Interviewer: The surface in question belongs to a TfoX/Sxy family protein from an unclassified Caulobacter, and the binder is a nanobody. Which part of the target does it cover? Here are the two sequences.
Target: MSVSDAFGERARDLLAVAPDLRFRKMFGEIGAYSGDLFFALVADEAVWLKTDDVNEADFVEAGVPLFVYGEKDGKPMSLRYRRLPDAAWDDEDEARRWIGLGLDAARRAKAGKAGKGKKKPVKVDLGPGPWDG
Starting binder: QVQLVESGGGLVQAGGSLRLSCAASGFTSEIFAMYWYRQAPGKEREWVAAISVLIGKTEYADSVKGRFTISRDNAKNTVYLQMNSLKPEDTAVYYCYVDLGRDYWGQGTQVTVSA

In silico complex, binder last:
Amino acid sequence: MSVSDAFGERARDLLAVAPDLRFRKMFGEIGAYSGDLFFALVADEAVWLKTDDVNEADFVEAGVPLFVYGEKDGKPMSLRYRRLPDAAWDDEDEARRWIGLGLDAARRAKAGKAGKGKKKPVKVDLGPGPWDG
Amino acid sequence: QVQLVESGGGLVQAGGSLRLSCAASGFTSEIFAMYWYRQAPGKEREWVAAISVLIGKTEYADSVKGRFTISRDNAKNTVYLQMNSLKPEDTAVYYCYVDLGRDYWGQGTQVTVSA
């Protein structure tokens, strides 16, 4: 199990600066959404924020590692997510800054995809969900 | 815009195999996980398998472990369900599902396993 219940609750409280926060728990890990923006992972008793070419230098300067989830052919397998700096846990202004950087990366990724397709939207008729959504 | 399209269903004899596909399109945000559910006539829809799209971890319902394999092709944004050693009790409409703040369901693909 990658995330204890206690740590998961601490992470939820910290990440609550993000609007419309939702957790999706799977495989002992937690994915965090702000609305439809996937911006953070909770794994290995840490919070990992989405990075991109714009924000990664801030995380590198803070000295935090890249998220590694496995190994293939002796090489680590990773995602472009980096650990939330320790300062964020005890300083609300730091928390807002770092979480904001992650949210901004998620927004840029969504905006980049949206800008590619300017065609007329096609309506999707989604069936009922298991919880009548 | 958002679409989940299942394919690959059909009629097969017990002991046979089928491979289902679920192609996802119109999503502008990362998807954490994709799921397969199924619904047999007169029964409630039940979970079958899940895959973390980000890291590739998989999980299965006990009734299908060892017989079904979920996998993904990130380049095609497609998830597969390889169903082997099929039994008549596997007969159902199979649905692809994504939770991205809202429920997104495919239209389903019929799998029928004859004795």
């Amino acid at each position: 199990m990658s995330v204890s219940d206690a740590f998961g609750e601490r992470a939820r409280d910290l990440l609550a600066v993000a609007p419309d926060l939702r957790f999706r728990k799977m495989f002992g890990e937690i994915g965090a959404y702000s609305g439809d923006l996937f911006f953070a992972l909770v794994a290995d008793e840490a919070v990992w924020l989405k990075t991109d070419d714009v924000n990664e230098a801030d995380f590198v300067e803070a000295g935090v590692p890249l998220f590694v989830y496995g190994e293939k052919d002796g090489k680590p397998m990773s995602l472009r997510y980096r650990r939330l700096p320790d300062a964020a846990w005890d300083d609300e202004d730091e928390a807002r800054r770092w979480i904001g950087l992650g949210l901004d990366a998620a927004r840029r990724a969504k905006a980049g995809k949206a800008g590619k397709g300017k065609k007329k939207p096609v309506k999707v008729d989604l069936g009922p969900g298991p919880w009548d959504g | 815009q958002v679409q989940l399209v299942e394919s690959g269903g059909g009629l097969v004899q017990a002991g046979g195999s089928l491979r289902l596909s679920c192609a996802a399109s119109g999503f502008t945000s990362e998807i954490f996980a994709m799921y397969w559910y199924r619904q047999a006539p007169g029964k409630e829809r039940e979970w079958v398998a899940a895959i973390s799209v980000l890291i590739g971890k998989t999980e299965y319902a006990d009734s299908v472990k060892g017989r079904f394999t979920i996998s993904r092709d990130n380049a095609k944004n497609t998830v597969y369900l390889q169903m082997n050693s099929l039994k008549p009790e596997d007969t159902a409409v199979y649905y692809c599902y994504v939770d991205l703040g809202r429920d997104y369901w495919g239209q389903g693909t019929q799998v029928t396993v004859s004795a």

Designer: Mostly exposed strands, with a nonpolar middle and a charged rim. The target's Met26, Phe27, Tyr33 and Phe38 supply the middle. Its Arg22, Arg24, Lys50 and Lys110 bring positive charge, and Glu29 and Asp36 bring negative. At the start, the binder's Phe32 lies on the nonpolar part, while its Glu30 pairs with the target's Lys50 and its Asp99 with the target's Arg24. No laboratory binding data enter this discussion: structures and effects alike are computed. Residues are counted straight along each chain, not by an antibody scheme.

Interviewer: The first step is S52M/L100A. Binder Ser52, in CDR2, rests on the target's Phe27, and binder Leu100, in CDR3, on its Tyr33. What happens?

Designer: The pair makes a far better predicted binder and becomes the current lead. Met52 now reaches the target's Met26, Phe27 and Glu29, while Ala100 has only slight contact with Tyr33 and Asp36. The pose shifts too. A likely reason is the larger nonpolar surface at 52, but the two changes are not separated.

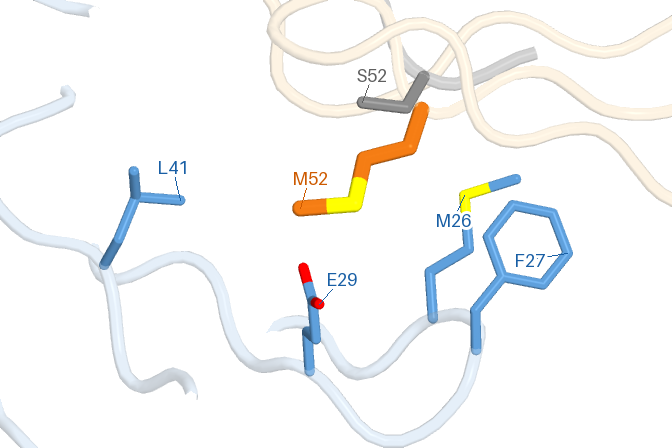
S52M, with the old side chain gray, the new one orange, and the target's Met26, Phe27, Glu29 and Leu41 blue. In every panel, a dashed line is a polar contact in that particular model; a bond that most other predictions lack is treated as absent in the text.

Interviewer: Next comes F27N/I55V. Binder Phe27, in CDR1, only grazes the target's Lys113, and binder Ile55, in CDR2, sits against its Tyr69.

Designer: This step is predicted to be very harmful, so the current lead stays. The model no longer places the binder reliably, which leaves no new contacts to read. Both changes trim nonpolar side chains, perhaps a cost here, but the step cannot say which matters more.

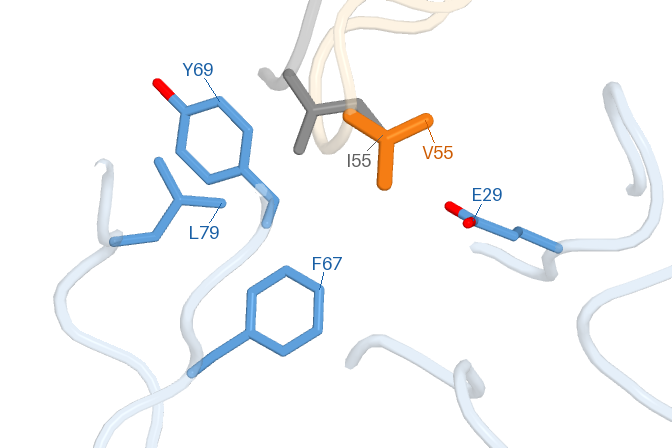
I55V, the variant laid onto the earlier design's pose, near the target's Glu29, Phe67, Tyr69 and Leu79.

Interviewer: Now E30K alone. Binder Glu30, in CDR1, forms a salt bridge with the target's Lys50, a hydrogen bond with Tyr81, and contacts with Phe38 and Tyr81.

Designer: It is expected to hurt badly, and is dropped. No dependable pose comes back. The charge reversal probably explains it: a lysine here would face the target's Lys50, replacing attraction with repulsion.

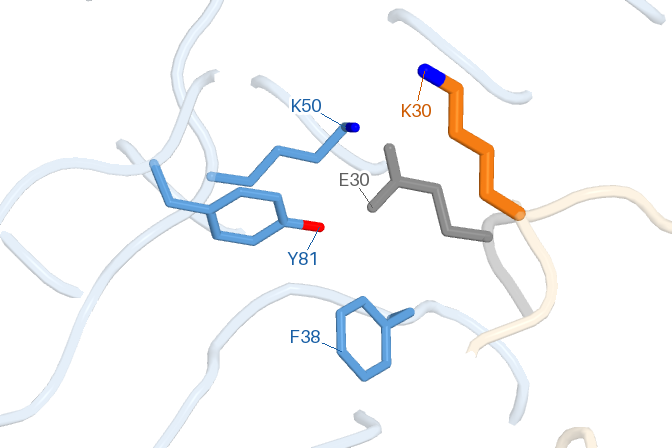
E30K, the variant laid onto the earlier design's pose, near the target's Phe38, Lys50 and Tyr81.

Interviewer: And Y35D/L54H? Binder Tyr35, in CDR1, lies on the target's Met26. Binder Leu54, in CDR2, meets its Phe38, Leu41 and Leu79.

Designer: A poorer predicted binder, so neither change is kept. Asp35 gains a salt bridge with the target's Arg24, but the binder's Asp99 loses its own with that same arginine. His54 keeps only Leu79. More polar side chains in nonpolar surroundings may be the cost, though the two changes can't be told apart.

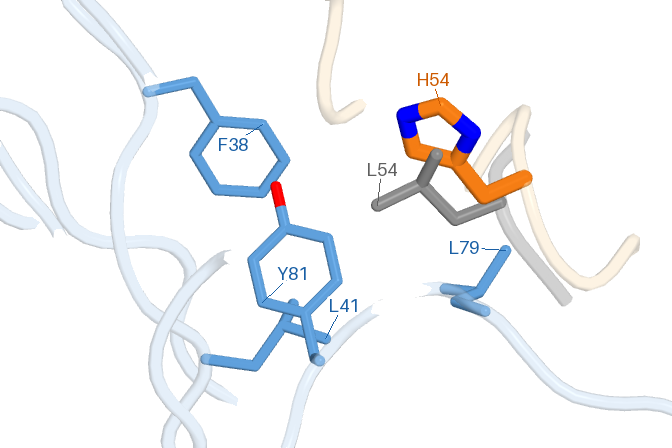
L54H, near the target's Phe38, Leu41, Leu79 and Tyr81.

Interviewer: The next step is E59Y/R102E. Binder Glu59, in CDR2, leans on the target's Phe27; binder Arg102, in CDR3, hardly meets its Arg22.

Designer: Together they are expected to help, and both carry forward. Tyr59 touches the target's Met26 and Phe27 and hydrogen-bonds to Glu29. Glu102 forms a salt bridge with Arg22, opposite charges where two arginines had been neighbors. The pose moves, and binder Met52 and Lys57 lose their contact with Phe27, so credit can't be divided.

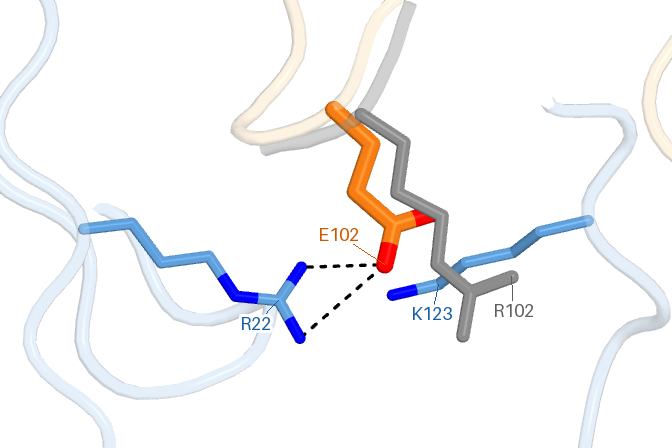
R102E, the old binder laid onto the new pose, near the target's Arg22 and Lys123.

Interviewer: Take L54K on its own. In the current lead, binder Leu54 rests on the target's Phe38 and Tyr81.

Designer: It is expected to be a much weaker binder, and Leu54 stays. The model finds no trustworthy placement. Lysine probably fails because it brings a positive charge to a spot where leucine met aromatic rings.

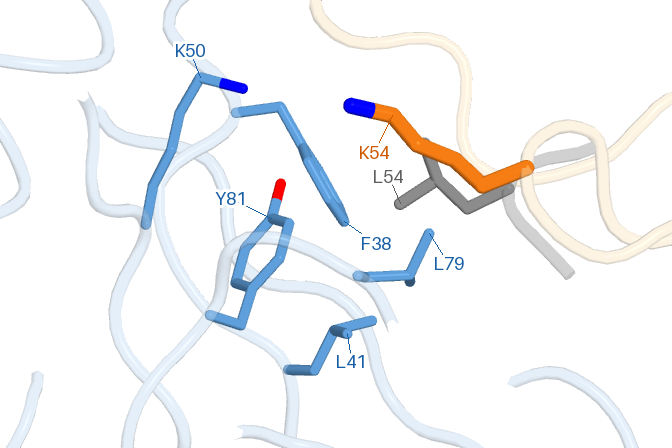
L54K, the variant laid onto the earlier design's pose, near the target's Phe38, Leu41, Lys50, Leu79 and Tyr81.

Interviewer: Then D99M, also alone. Binder Asp99, in CDR3, holds a salt bridge with the target's Arg24.

Designer: The change is predicted to be helpful, and Met99 joins the current lead. It lies along the target's Arg24 and Lys25. Nearby, the binder's Ala100 and Gly101 gain backbone hydrogen bonds to Arg24 and Arg22. Those may offset the lost salt bridge, though the contacts don't fully explain the gain.

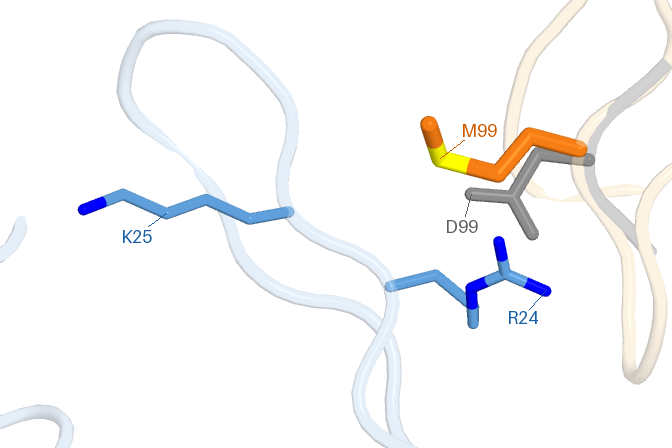
D99M, the old binder laid onto the new pose, near the target's Arg24 and Lys25.

Interviewer: Three changes come together next: A33G/Y59E/E102R, the last two restoring starting residues. Binder Ala33, in CDR1, touches the target's Met26; Tyr59 touches Met26 and Phe27 and hydrogen-bonds to Glu29; Glu102 pairs with Arg22.

Designer: The trio is a better predicted binder, and all three are kept. Gly33 barely meets Met26, and Glu59 is back on Phe27, joined there by the binder's Ala50, Met52 and Lys57. Arg102 now sits near the like-charged Arg22 but forms a salt bridge with the target's Asp36, which may compensate. No single change can claim the gain.

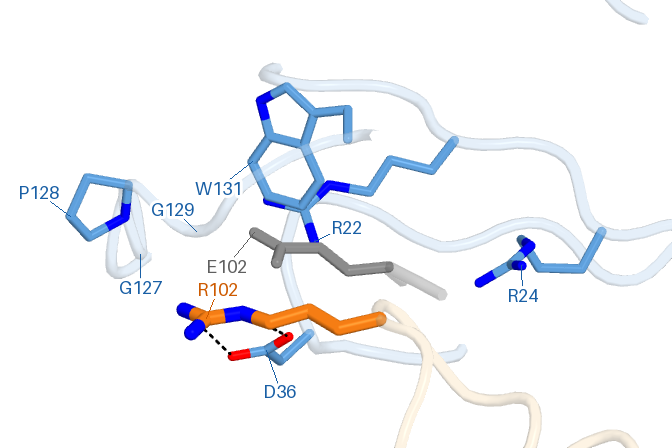
E102R, near the target's Arg22, Arg24, Asp36, Gly127, Pro128, Gly129 and Trp131.

Interviewer: Now G33S/G101A. Binder Gly33 barely meets the target's Met26, and binder Gly101, in CDR3, gives a backbone hydrogen bond to Arg22.

Designer: This is expected to be a much weaker binder, and the current lead is unchanged. Ser33 presses on Met26. Ala101 keeps the backbone bond, adds one to Arg24, and touches Tyr33 and Asp36. But the pose shifts, and the binder's Arg102 loses its salt bridge with Asp36. Added bulk at two glycines is a plausible cause; the step doesn't say which counts.

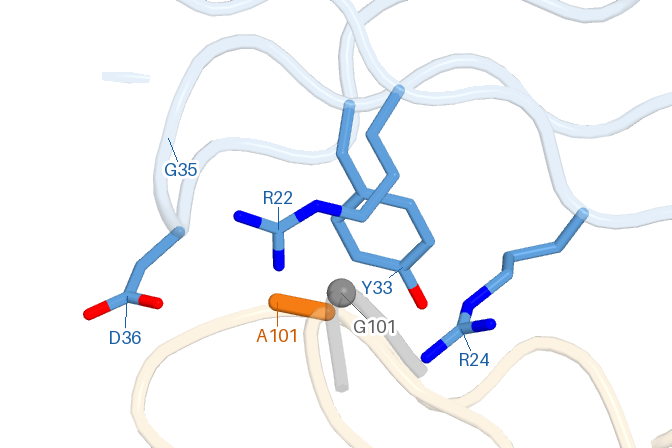
G101A, near the target's Arg22, Arg24, Tyr33, Gly35 and Asp36.

Interviewer: What about S29Y/Y35M? Binder Ser29, in CDR1, hydrogen-bonds through its side chain to the backbone of the target's Phe38, and Tyr35 rests on Met26.

Designer: Predicted to be very harmful, and not carried forward. Tyr29 loses that hydrogen bond and lies against Asp36 instead, while Met35 still touches Met26. The binder's Tyr97 gains a hydrogen bond to Arg24, which evidently isn't enough. A much larger side chain at 29 may disturb the fit, but the changes are not separated.

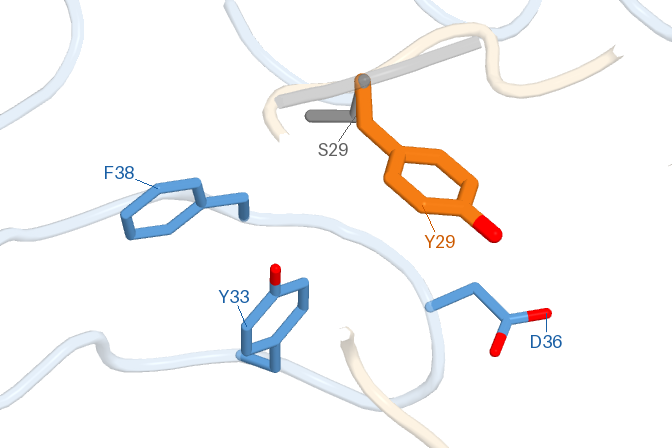
S29Y, the old binder laid onto the new pose, near the target's Tyr33, Asp36 and Phe38.

Interviewer: Next, I31V/F32N/R102H. Binder Ile31 only brushes the target's Tyr33. Phe32 touches Arg24, Lys25, Met26, Ile30, Gly31, Tyr33 and Phe38, with a backbone hydrogen bond to Tyr33. Arg102 pairs with Asp36.

Designer: The trio is expected to hurt severely, and the current lead holds. No pose is reliable enough to describe. Replacing a large aromatic ring with small, polar asparagine would plausibly cost the most contact, but the step can't prove that.

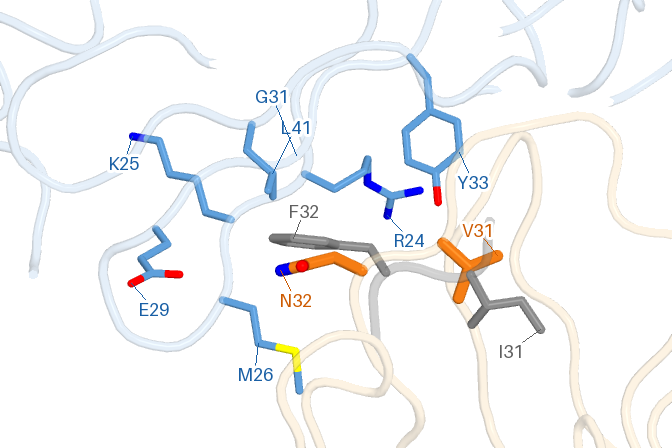
F32N and I31V, the variant laid onto the earlier design's pose, near the target's Arg24, Lys25, Met26, Glu29, Gly31, Tyr33 and Leu41.

Interviewer: I55P comes by itself. Binder Ile55 still rests on the target's Tyr69.

Designer: It is a far poorer predicted binder, so Ile55 remains. The model can't settle the complex. Proline is rigid and may not suit this loop, besides offering less nonpolar surface.

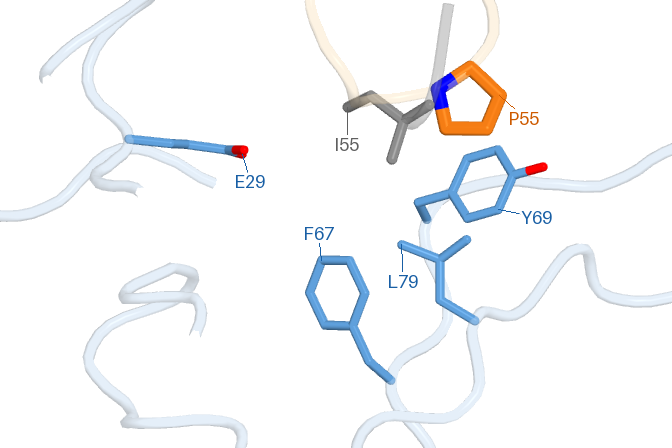
I55P, the variant laid onto the earlier design's pose, near the target's Glu29, Phe67, Tyr69 and Leu79.

Interviewer: Then G33S/A100L, which returns position 100 to its starting leucine. Binder Gly33 barely meets the target's Met26; Ala100 touches Tyr33 and has a backbone hydrogen bond to Arg24.

Designer: The pair is predicted to be strongly harmful and is set aside. Leu100 keeps those contacts and adds Asp36, yet the pose shifts. The binder's Glu30 gains a salt bridge with Lys50 but loses Phe38 and its backbone bond to Tyr33. Extra bulk may be pushing the loops out of place, from either position.

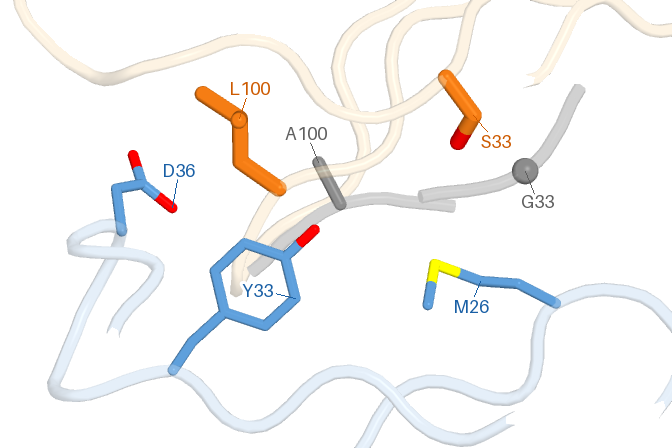
A100L and G33S, near the target's Met26, Tyr33 and Asp36.

Interviewer: How does Y97N/D103I fare? Both are in CDR3: binder Tyr97 barely reaches the target's Arg24, and binder Asp103 forms a salt bridge with it.

Designer: Much weaker binding is expected, and neither change is kept. The predicted placement is too uncertain to read. Isoleucine has no charge to pair with Arg24, a probable loss, though Y97N may contribute.

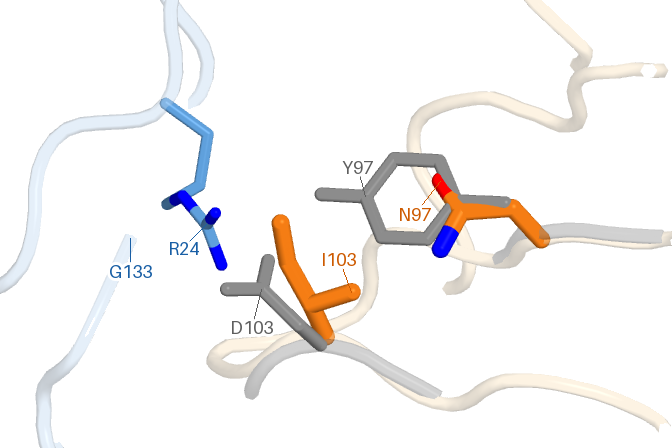
D103I and Y97N, the variant laid onto the earlier design's pose, near the target's Arg24 and Gly133.

Interviewer: And Y35R/R102L? Binder Tyr35 lies on the target's Met26, while Arg102 pairs with Asp36 close to Arg22.

Designer: The predictions make this a far weaker binder, so the current lead stands. Arg35 still touches Met26, but Leu102 has only faint contact with Arg22 and Arg24. The binder's Glu30 regains Lys50 and Tyr81, without rescuing the design. Losing the charge pair with Asp36 may matter, as may the new charge at 35.

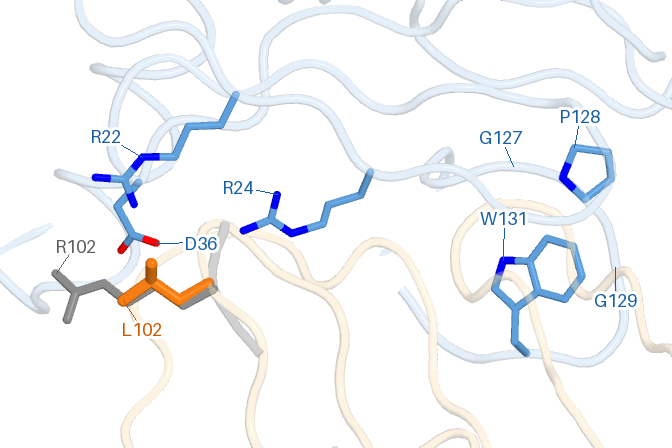
R102L, near the target's Arg22, Arg24, Asp36, Gly127, Pro128, Gly129 and Trp131.

Interviewer: Now A50D/A100G. Binder Ala50, in CDR2, touches the target's Phe27; Ala100 touches Tyr33 and has its backbone bond to Arg24.

Designer: Expected to hurt badly, and rejected. Asp50 moves onto Met26, and Gly100 keeps the backbone bond but loses Tyr33. A charged group in a nonpolar area is a reasonable suspect, with the missing methyl at 100 another.

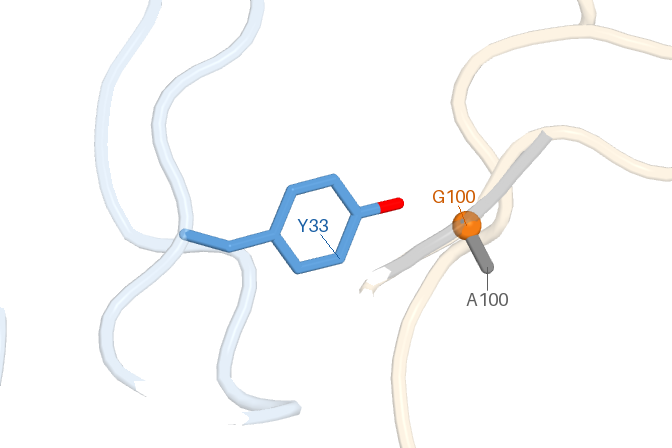
A100G, the old binder laid onto the new pose, near the target's Tyr33.

Interviewer: F32Y/Y97F shifts a hydroxyl from one ring to another. Binder Phe32 has its broad contacts around the target's Met26, Tyr33 and Phe38; Tyr97 barely reaches Arg24.

Designer: This too is predicted to be very harmful, and is not adopted. No firm pose emerges. The added hydroxyl at 32 may sit badly among nonpolar neighbors, but Y97F could share the blame.

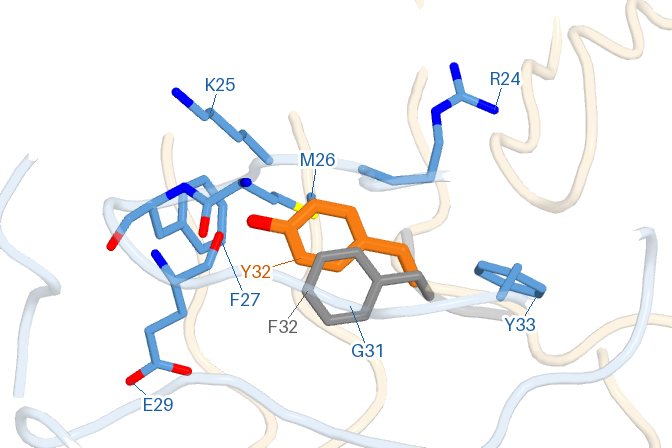
F32Y, the variant laid onto the earlier design's pose, near the target's Arg24, Lys25, Met26, Phe27, Glu29, Gly31 and Tyr33.

Interviewer: Which design comes out best overall?

Designer: The one set by A33G/Y59E/E102R. Against the start it carries S52M, L100A, D99M and A33G, and it is a far stronger predicted binder.
Best design: QVQLVESGGGLVQAGGSLRLSCAASGFTSEIFGMYWYRQAPGKEREWVAAIMVLIGKTEYADSVKGRFTISRDNAKNTVYLQMNSLKPEDTAVYYCYVMAGRDYWGQGTQVTVSA

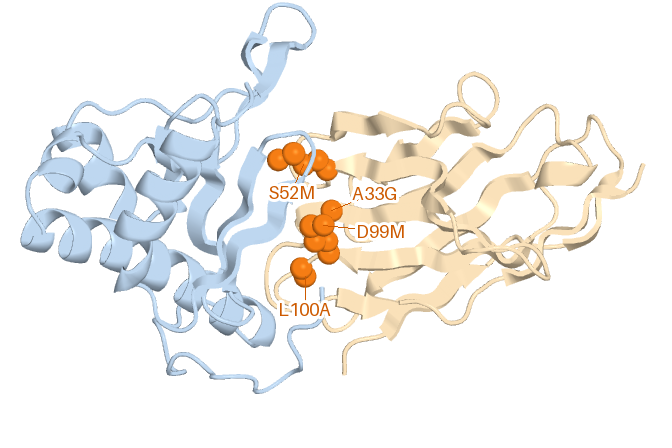
The whole final complex, target pale blue and binder pale orange, with side chains that differ from the start as orange spheres.

Interviewer: So what does this target want from a binder?

Designer: The predictions favor a nonpolar core with charges placed around it. Phe32 is the broadest contact, on the target's Met26, Tyr33 and Phe38, and both replacements fail, though always with other changes. Leu54 and Ile55 should stay nonpolar: lysine at 54 and proline at 55 each fail alone. Methionine suits 99, shown alone, and probably 52, where it arrived with L100A.

Position 30 wants its acid, since lysine alone is harmful near Lys50. Asp103 probably deserves keeping for Arg24. Small residues seem best at 33 and 100, glycine and alanine respectively, but every test there came in company. Positions 59 and 102 look more adaptable: each accepts two different residues in improving steps, although histidine and leucine at 102 appear only in failing ones. Above all, avoid positive charge at 30 or 54, and be wary of bulk or polarity where the loops meet the nonpolar strands.